Q: The target is a Pseudomonadota acyl carrier protein: MNRVERERIVAFLRERILQRTGLPEARLDNDTPLTDLGIKSVDVVLISGEIEDHFDLEVDPVMMFEYRTVDAVADRLLVLLERA
The starting antibody Fv, numbered sequentially along each chain, is: VH: QVQLLESGGKLVKPGGSLRLSCAASGFLLKEYSMIWIRQAPGKGLEWISYIFYKSDFTIYADSLMGRFTISRDNAKNSLYLQMNSLRTEDTAVYYCARLDHGEYEGGTDRPAIEHWGQGTLVTVSS VL: DIVMTQSPLSLPVTPGEPASISCRSSQSVVFSKGKAYLEWYLQKPGQSPQLLIYLGSKRFSGVPDRFSGSGSGTDFTLKISRVEAEDAGVYYCMQRLQPSRTFGGGTKVEIK

Here is the predicted structure of the unmutated complex.
């Protein structure tokens, strides 16, 4: 259950990052810091808003930079969802 | 009970270096994001840098041009600001501050900067 | 960076009268679900700053109810319904929507 839910979260994050940034899918590793990929703060803030809407959560607007990677963001979101 | 005490401020010449310290007590530094803010004499507040408690994420004001480095030593419960290539315009009182991000989770409203130190004066002058 | 502009720069106030301070941001500081990532701080003479208002309108613990914050988008206001002598100092707005936090230039409230 948690593995399937985590995979769903990772897929969502990847889809939104690729869609907003135009990065090739091969360039977005789940353990690479997003700042190393040239992702801008405006995109991070917008994606965080989409996370709030999609998962019905409240998150810090810049959480994706603070947690740095898709994997770490997904782990954080899983924790928040388990409390909801 | 939460206390932040900055130290290390002194007179330095332009081009010099200085490391500021911020000793934390009443809480575990590793559990909180931390921030440096400065205030030039007679001027307003200027944010300098931020360090996130759960990762290596740091960020700096663009005006610093890469001259400053924020770091922490969780074993000593202390925050640091390494300042290099100092200029006269870096003369200011430097505050450390704690962000109330702790390990508390949830979609709740959280104040950003609740606890400030008393500041330490850095003077950069010939 | 988001530029924060405060007005007025100086505000002399008679005790017991209202005061109003404006803060304008160069772009919206309102996040999803309507949360404004805008805070108000007071720095009394000779002291470190203290938090008054967060999320645009919420009073921090212990802050008197004569302080209120309002606004949305790019325009925010701090009001003091009846100014007291202890309210003297410099008031700063700050945004934290972006990772690079920015302060307004400050509004000095002086008691006449």
């Amino acid at each position: 259950m948690n593995r399937v839910e985590r995979e769903r979260i990772v897929a969502f994050l990847r889809e939104r990052i690729l869609q907003r940034t135009g990065l090739p899918e091969a360039r977005l590793d789940n353990d690479t810091p997003l700042t190393d990929l040239g992702i801008k703060s405006v995109d991070v803030v917008l994606i965080s808003g989409e996370i709030e809407d999609h998962f019905d959560l409240e998150v810090d607007p810049v959480m994706m930079f603070e947690y740095r990677t898709v994997d770490a963001v997904a782990d954080r979101l899983l924790v928040l969802l388990e409390r909801a | 009970q939460v206390q932040l005490l900055e130290s290390g401020g002194k007179l330095v010449k332009p081009g010099g270096s200085l490391r500021l310290s911020c000793a934390a007590s009443g809480f575990l530094l590793k559990e909180y994001s931390m921030i440096w803010i400065r205030q030039a004499p007679g001027k307003g507040l200027e944010w300098i840098s931020y360090i996130f408690y759960k990762s290596d994420f740091t960020i700096y004001a663009d005006s610093l041009m890469g001259r400053f480095t924020i770091s922490r030593d969780n074993a000593k419960n202390s925050l640091y600001l390494q300042m290099n290539s100092l200029r006269t315009e870096d003369t200011a009182v430097y505050y450390c501050a704690r962000l109330d991000h702790g390990e508390y989770e949830g979609g709740t409203d959280r104040p950003a900067i609740e606890h400030w130190g008393q500041g330490t004066l850095v003077t950069v002058s010939s | 960076d988001i530029v924060m502009t405060q007005s007025p720069l100086s505000l002399p106030v008679t005790p017991g009268e209202p005061a109003s301070i404006s803060c304008r941001s160069s772009q919206s500081v309102v996040f999803s679900k309507g949360k404004a990532y805008l805070e108000w701080y007071l720095q009394k003479p000779g002291q470190s700053p203290q938090l008054l208002i967060y999320l645009g309108s919420k009073r921090f613990s212990g802050v008197p109810d004569r302080f209120s914050g309002s606004g949305s988008g790019t325009d925010f206001t701090l009001k003091i319904s009846r100014v007291e002598a202890e309210d003297a100092g410099v008031y700063y707005c700050m945004q934290r929507l972006q990772p690079s936090r920015t302060f307004g230039g400050g509004t000095k409230v002086e008691i006449k």
How does it sit?

A: Every structure and outcome here is computed, not measured. The light chain covers the target's helix from V45 to E52 and the following loop, where light K33, K35 and R96 pair with D56, E58 and D60. The heavy chain's CDR-H2 meets target F65 through R68.

Q: Would heavy F57Y + light F31N disrupt predicted binding or enhance it?

A: Binding is severely disrupted, and no reliable pose emerges. Heavy F57 rests against target F65 and E66, while light F31 spans V45, S48, G49, E52 and P61. Small, polar asparagine probably cannot cover that patch, though neither mutation is isolated.

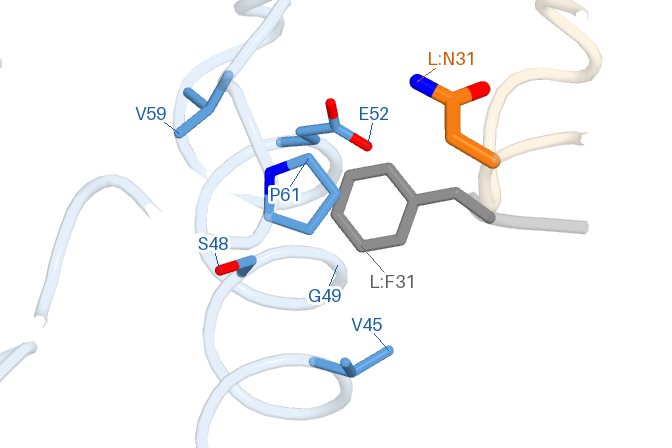
Light F31N beside target V45, G49 and P61, with the old side chain gray, the new orange and target residues blue. Only one of the repeated predictions is pictured each time, with dashes for its possible hydrogen bonds; the discussion ignores those that don't recur across predictions.

Q: Hypothetically, would light F31V + light P99L make binding worse or better?

A: Far worse in prediction, with no trustworthy placement. Valine stays hydrophobic but lacks the ring's reach. Replacing proline, which touches target V62, may also loosen CDR-L3.

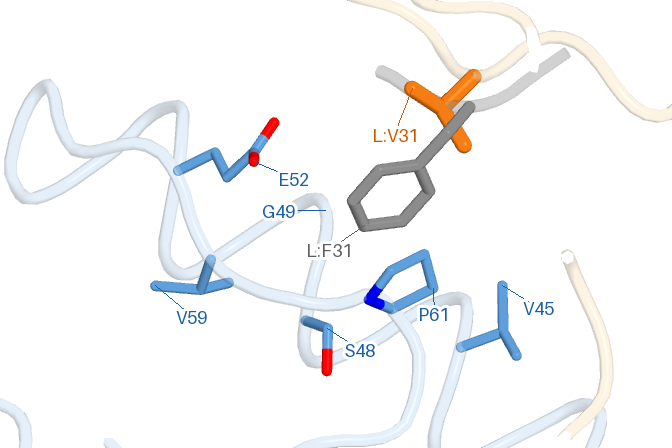
Light F31V laid onto the earlier pose, near target V45, G49 and P61.

Q: How does light F31P + light S32T alter the modelled interaction?

A: It is greatly diminished, leaving the pose uncertain. Proline removes the ring and constrains CDR-L1. Threonine adds a methyl where serine lies against target G49 and hydrogen-bonds to E52.

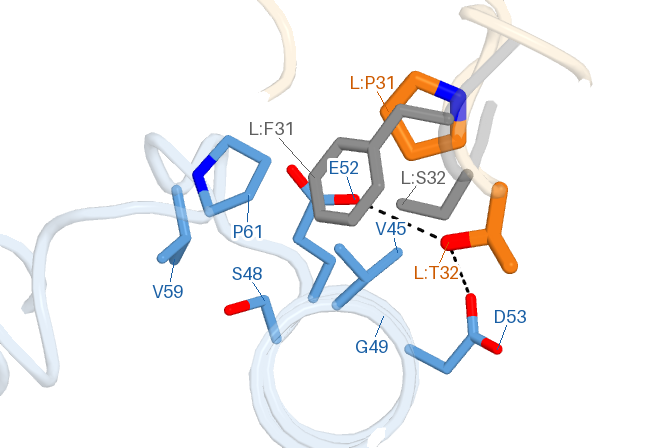
Light F31P + light S32T near target V45, G49, E52 and P61.

Q: Is heavy F52Y + light K35V a predicted gain, loss or neutral?

A: A large loss, without a dependable pose. Valine cannot keep the lysine's salt bridge to target E58, and tyrosine's hydroxyl may fit poorly where heavy F52 meets E66 and Y67.

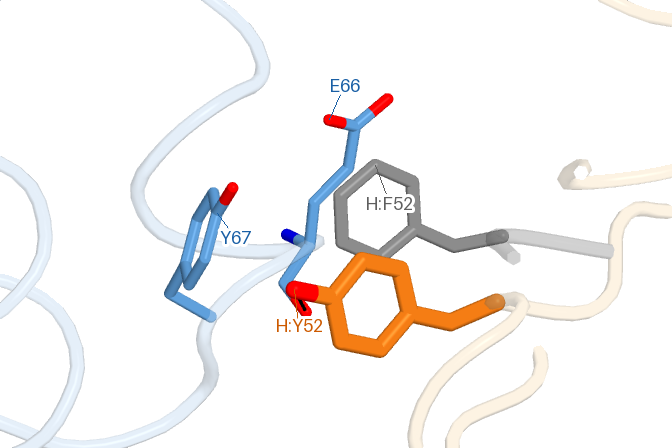
Heavy F52Y beside target E66 and Y67.

Q: If the running best acquires heavy F52S + heavy K54T, which way does binding move?

A: Sharply downward, most likely, and no clear arrangement emerges. Both original side chains lean on target Y67, so shortening them plausibly strips away CDR-H2's support.

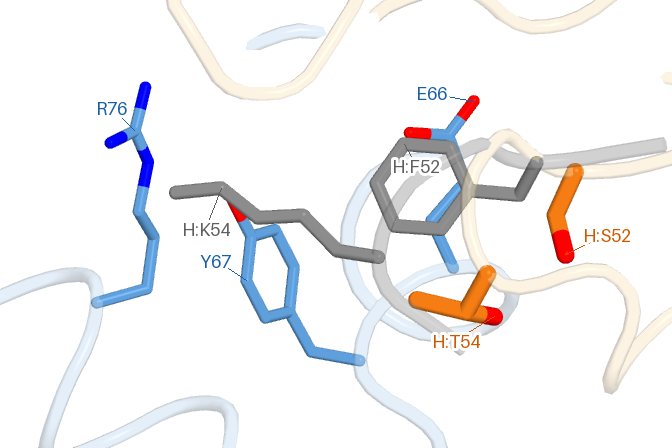
Heavy F52S + heavy K54T near target E66, Y67 and R76.

Q: Is heavy E105P + light Q98M an improvement or a regression?

A: A predicted improvement, and the new running best. Light Q98 only grazes target S41, V45 and V62; methionine settles against S41 and V45, plausibly because a flexible, nonpolar chain suits that surface. Heavy position 105 has no steady contact before or after, but proline might stiffen CDR-H3. Heavy T108 gains contact with target V59, while heavy D56 loses its salt bridge to R68. The mutations share the credit.

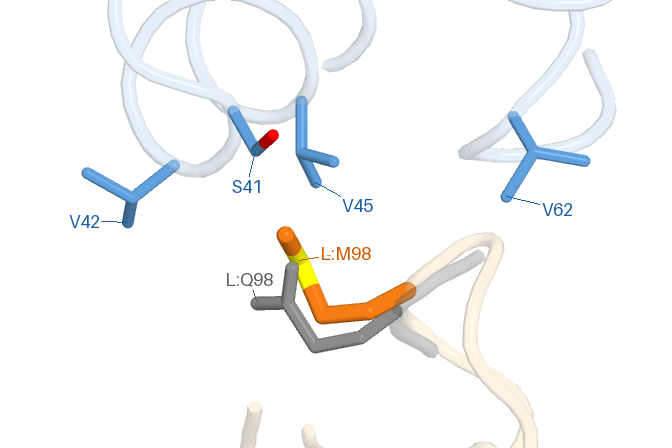
Light Q98M beside target S41, V42, V45 and V62.

Q: Would heavy K54W + light L97M disrupt binding or enhance it?

A: Predicted binding weakens. Tryptophan keeps target Y67 and adds A72, but methionine holds only P61, giving up leucine's contact with V45. That loss may outweigh gains elsewhere, including a backbone hydrogen bond from light K33 to target E52.

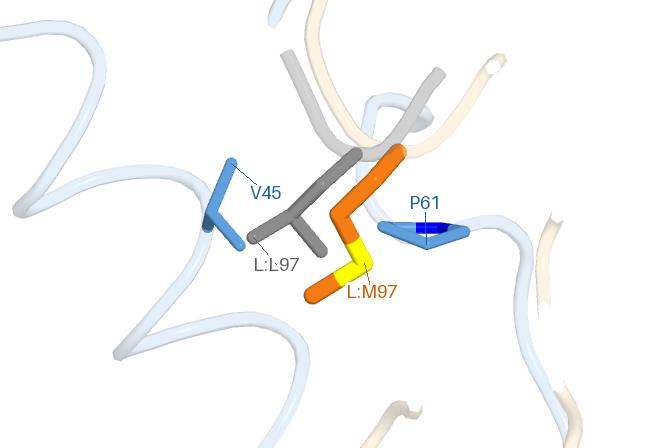
Light L97M beside target V45 and P61.

Q: Hypothetically, would heavy H101L + light Y37R make binding worse or better?

A: Much worse, with the model unable to settle on a pose. Heavy H101 merely brushes target D60, whereas light Y37 rests on P61. Aromatic rings suit proline, and charged arginine is probably a poor substitute.

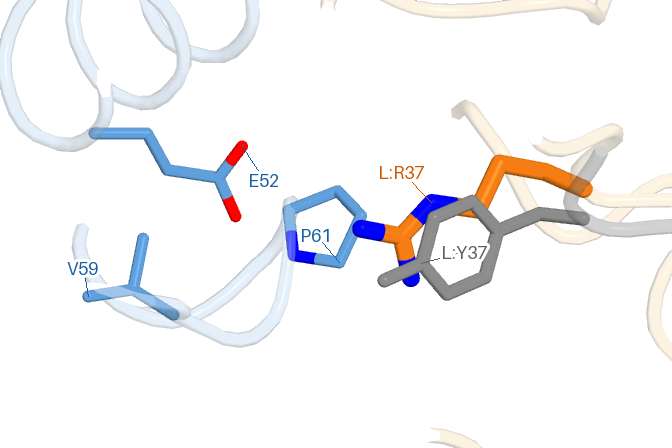
Light Y37R laid onto the earlier pose, near target E52, V59 and P61.

Q: How does light L97W + light M98V alter the modelled interaction?

A: It is strongly diminished, with no credible docking. Tryptophan may crowd leucine's place between target V45 and P61, while valine may fall short of methionine's reach to S41 and V45.

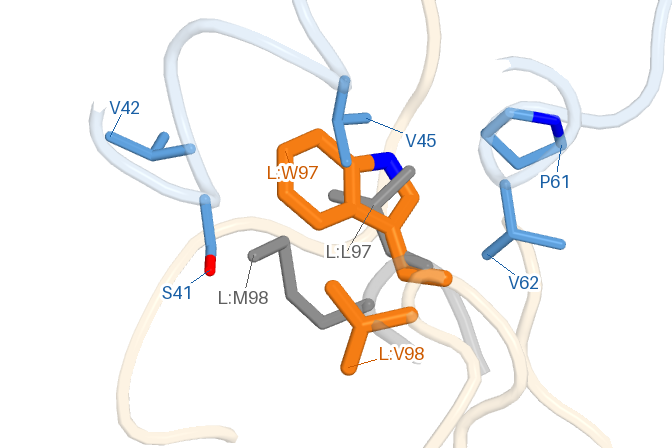
Light L97W + light M98V near target S41, V45 and P61.

Q: Is heavy F52V + light F31T a predicted gain, loss or neutral?

A: A large loss, and the placement is unresolved. Short, branched side chains replace the rings against target E66 and Y67 and against the helix around G49, probably leaving both patches undercovered.

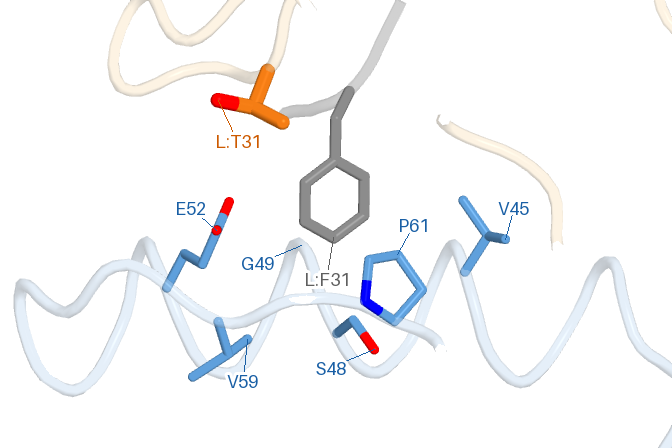
Light F31T near target V45, G49, E52 and P61.

Q: If the running best acquires heavy E103V + light S32T, which way does binding move?

A: Steeply downward, most likely. Threonine keeps serine's contacts with target G49 and E52 and adds a hydrogen bond to D53. Valine loses glutamate's faint contacts with Y67, R76 and R83. Losing an acid near arginines could matter, but the contacts don't explain so large a drop.

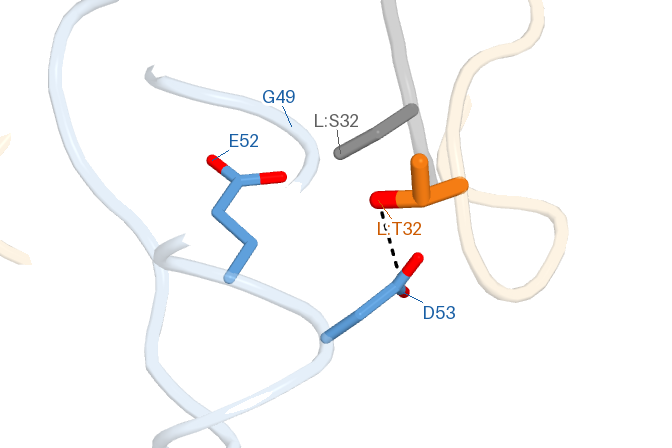
Light S32T beside target G49, E52 and D53.

Q: Is heavy F52L + light K35R an improvement or a regression?

A: A predicted regression. Leucine keeps target E66 but trades Y67 for F65. Arginine retains the salt bridge to E58 and adds one to E52, which apparently cannot make up for the missing ring.

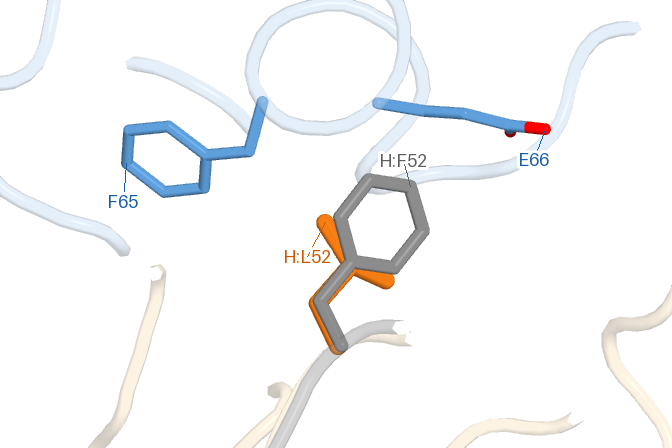
Heavy F52L beside target F65 and E66, with the old binder laid onto the new pose.

Q: Would heavy F52L + light S32G disrupt predicted binding or enhance it?

A: Binding is badly disrupted, and no convincing pose remains. Glycine removes the hydroxyl that bonds to target E52 and may loosen CDR-L1. The same leucine fares less badly alongside light K35R, suggesting that glycine hurts, arginine helps, or both.

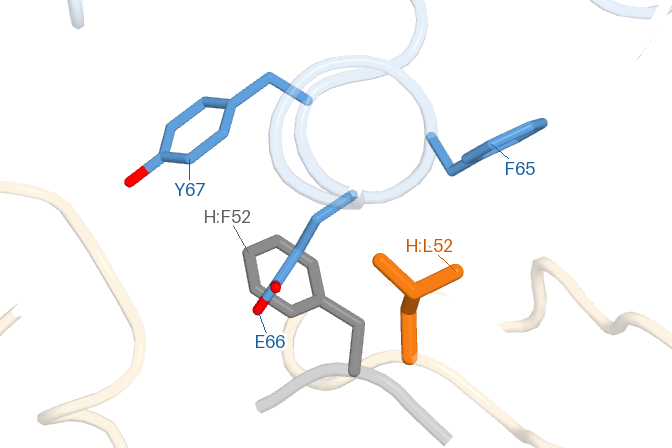
Heavy F52L near target F65, E66 and Y67.

Q: Hypothetically, would heavy F57Y + heavy G107R make binding worse or better?

A: Better in prediction, so this becomes the running best. Tyrosine keeps phenylalanine's contacts with target F65 and R68, releases E66 and reaches T35, a polar neighbour that may suit its hydroxyl. Heavy F52 gains target V62, and the backbones of heavy Y53 and K54 hydrogen-bond to E66. Heavy position 107 has no steady contact either way, though arginine may complement this acidic target. Neither mutation is isolated, but tyrosine's tolerance here points to light F31N as the earlier liability.

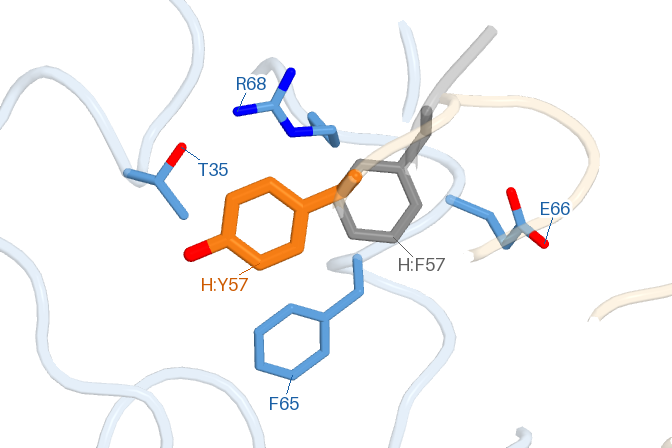
Heavy F57Y beside target T35, F65, E66 and R68.

Q: How does heavy F52N + light K35L alter the modelled interaction?

A: It is greatly diminished, and the pose shifts. Asparagine hydrogen-bonds to target F65's backbone but gives up the ring's packing against V62, F65 and E66. Leucine touches E58 without a salt bridge. Heavy Y50 gains a hydrogen bond to E66 and heavy D56 pairs with R68 again, but the backbone bonds to E66 disappear.

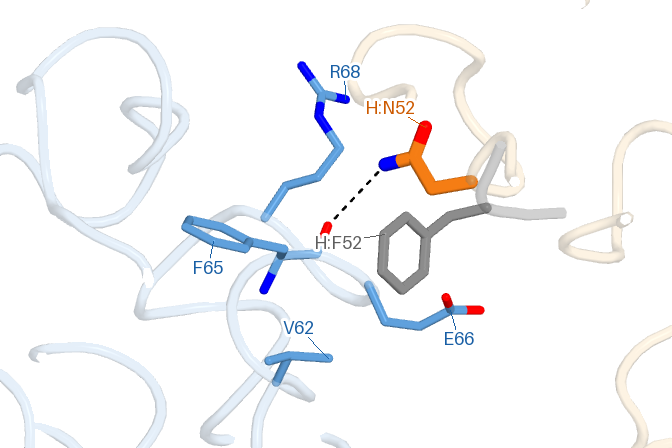
Heavy F52N near target V62, F65, E66 and R68.

Q: Which design is best overall?

A: The one carrying heavy F57Y + heavy E105P + heavy G107R + light Q98M. It is predicted to bind far better than the start, with moderate confidence in its interface: VH: QVQLLESGGKLVKPGGSLRLSCAASGFLLKEYSMIWIRQAPGKGLEWISYIFYKSDYTIYADSLMGRFTISRDNAKNSLYLQMNSLRTEDTAVYYCARLDHGEYPGRTDRPAIEHWGQGTLVTVSS VL: DIVMTQSPLSLPVTPGEPASISCRSSQSVVFSKGKAYLEWYLQKPGQSPQLLIYLGSKRFSGVPDRFSGSGSGTDFTLKISRVEAEDAGVYYCMQRLMPSRTFGGGTKVEIK

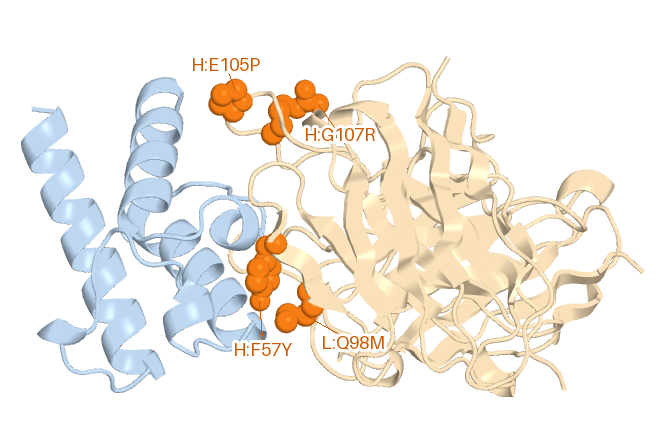
The final complex, with the target pale blue, the binder pale orange and side chains that differ from the start as orange spheres.

Q: What does this target want from a binder?

A: The predictions favor broad nonpolar coverage edged by polar contacts. That means aromatic rings at light F31 and Y37 over target G49 and P61, light L97 and M98 against V45, and light P99 by V62. Heavy F52 and Y57 cover the region around F65, while the CDR-H2 backbone bonds to E66. The acidic stretch suits a small hydroxyl at light S32 for E52, and positive light K33 and K35 for D56 and E58.

The predictions disfavor replacing light F31 or heavy F52, removing light K35's charge, or reshaping light S32 or L97, although each of those mutations comes paired with another. Extra contacts alone do not ensure better predicted binding.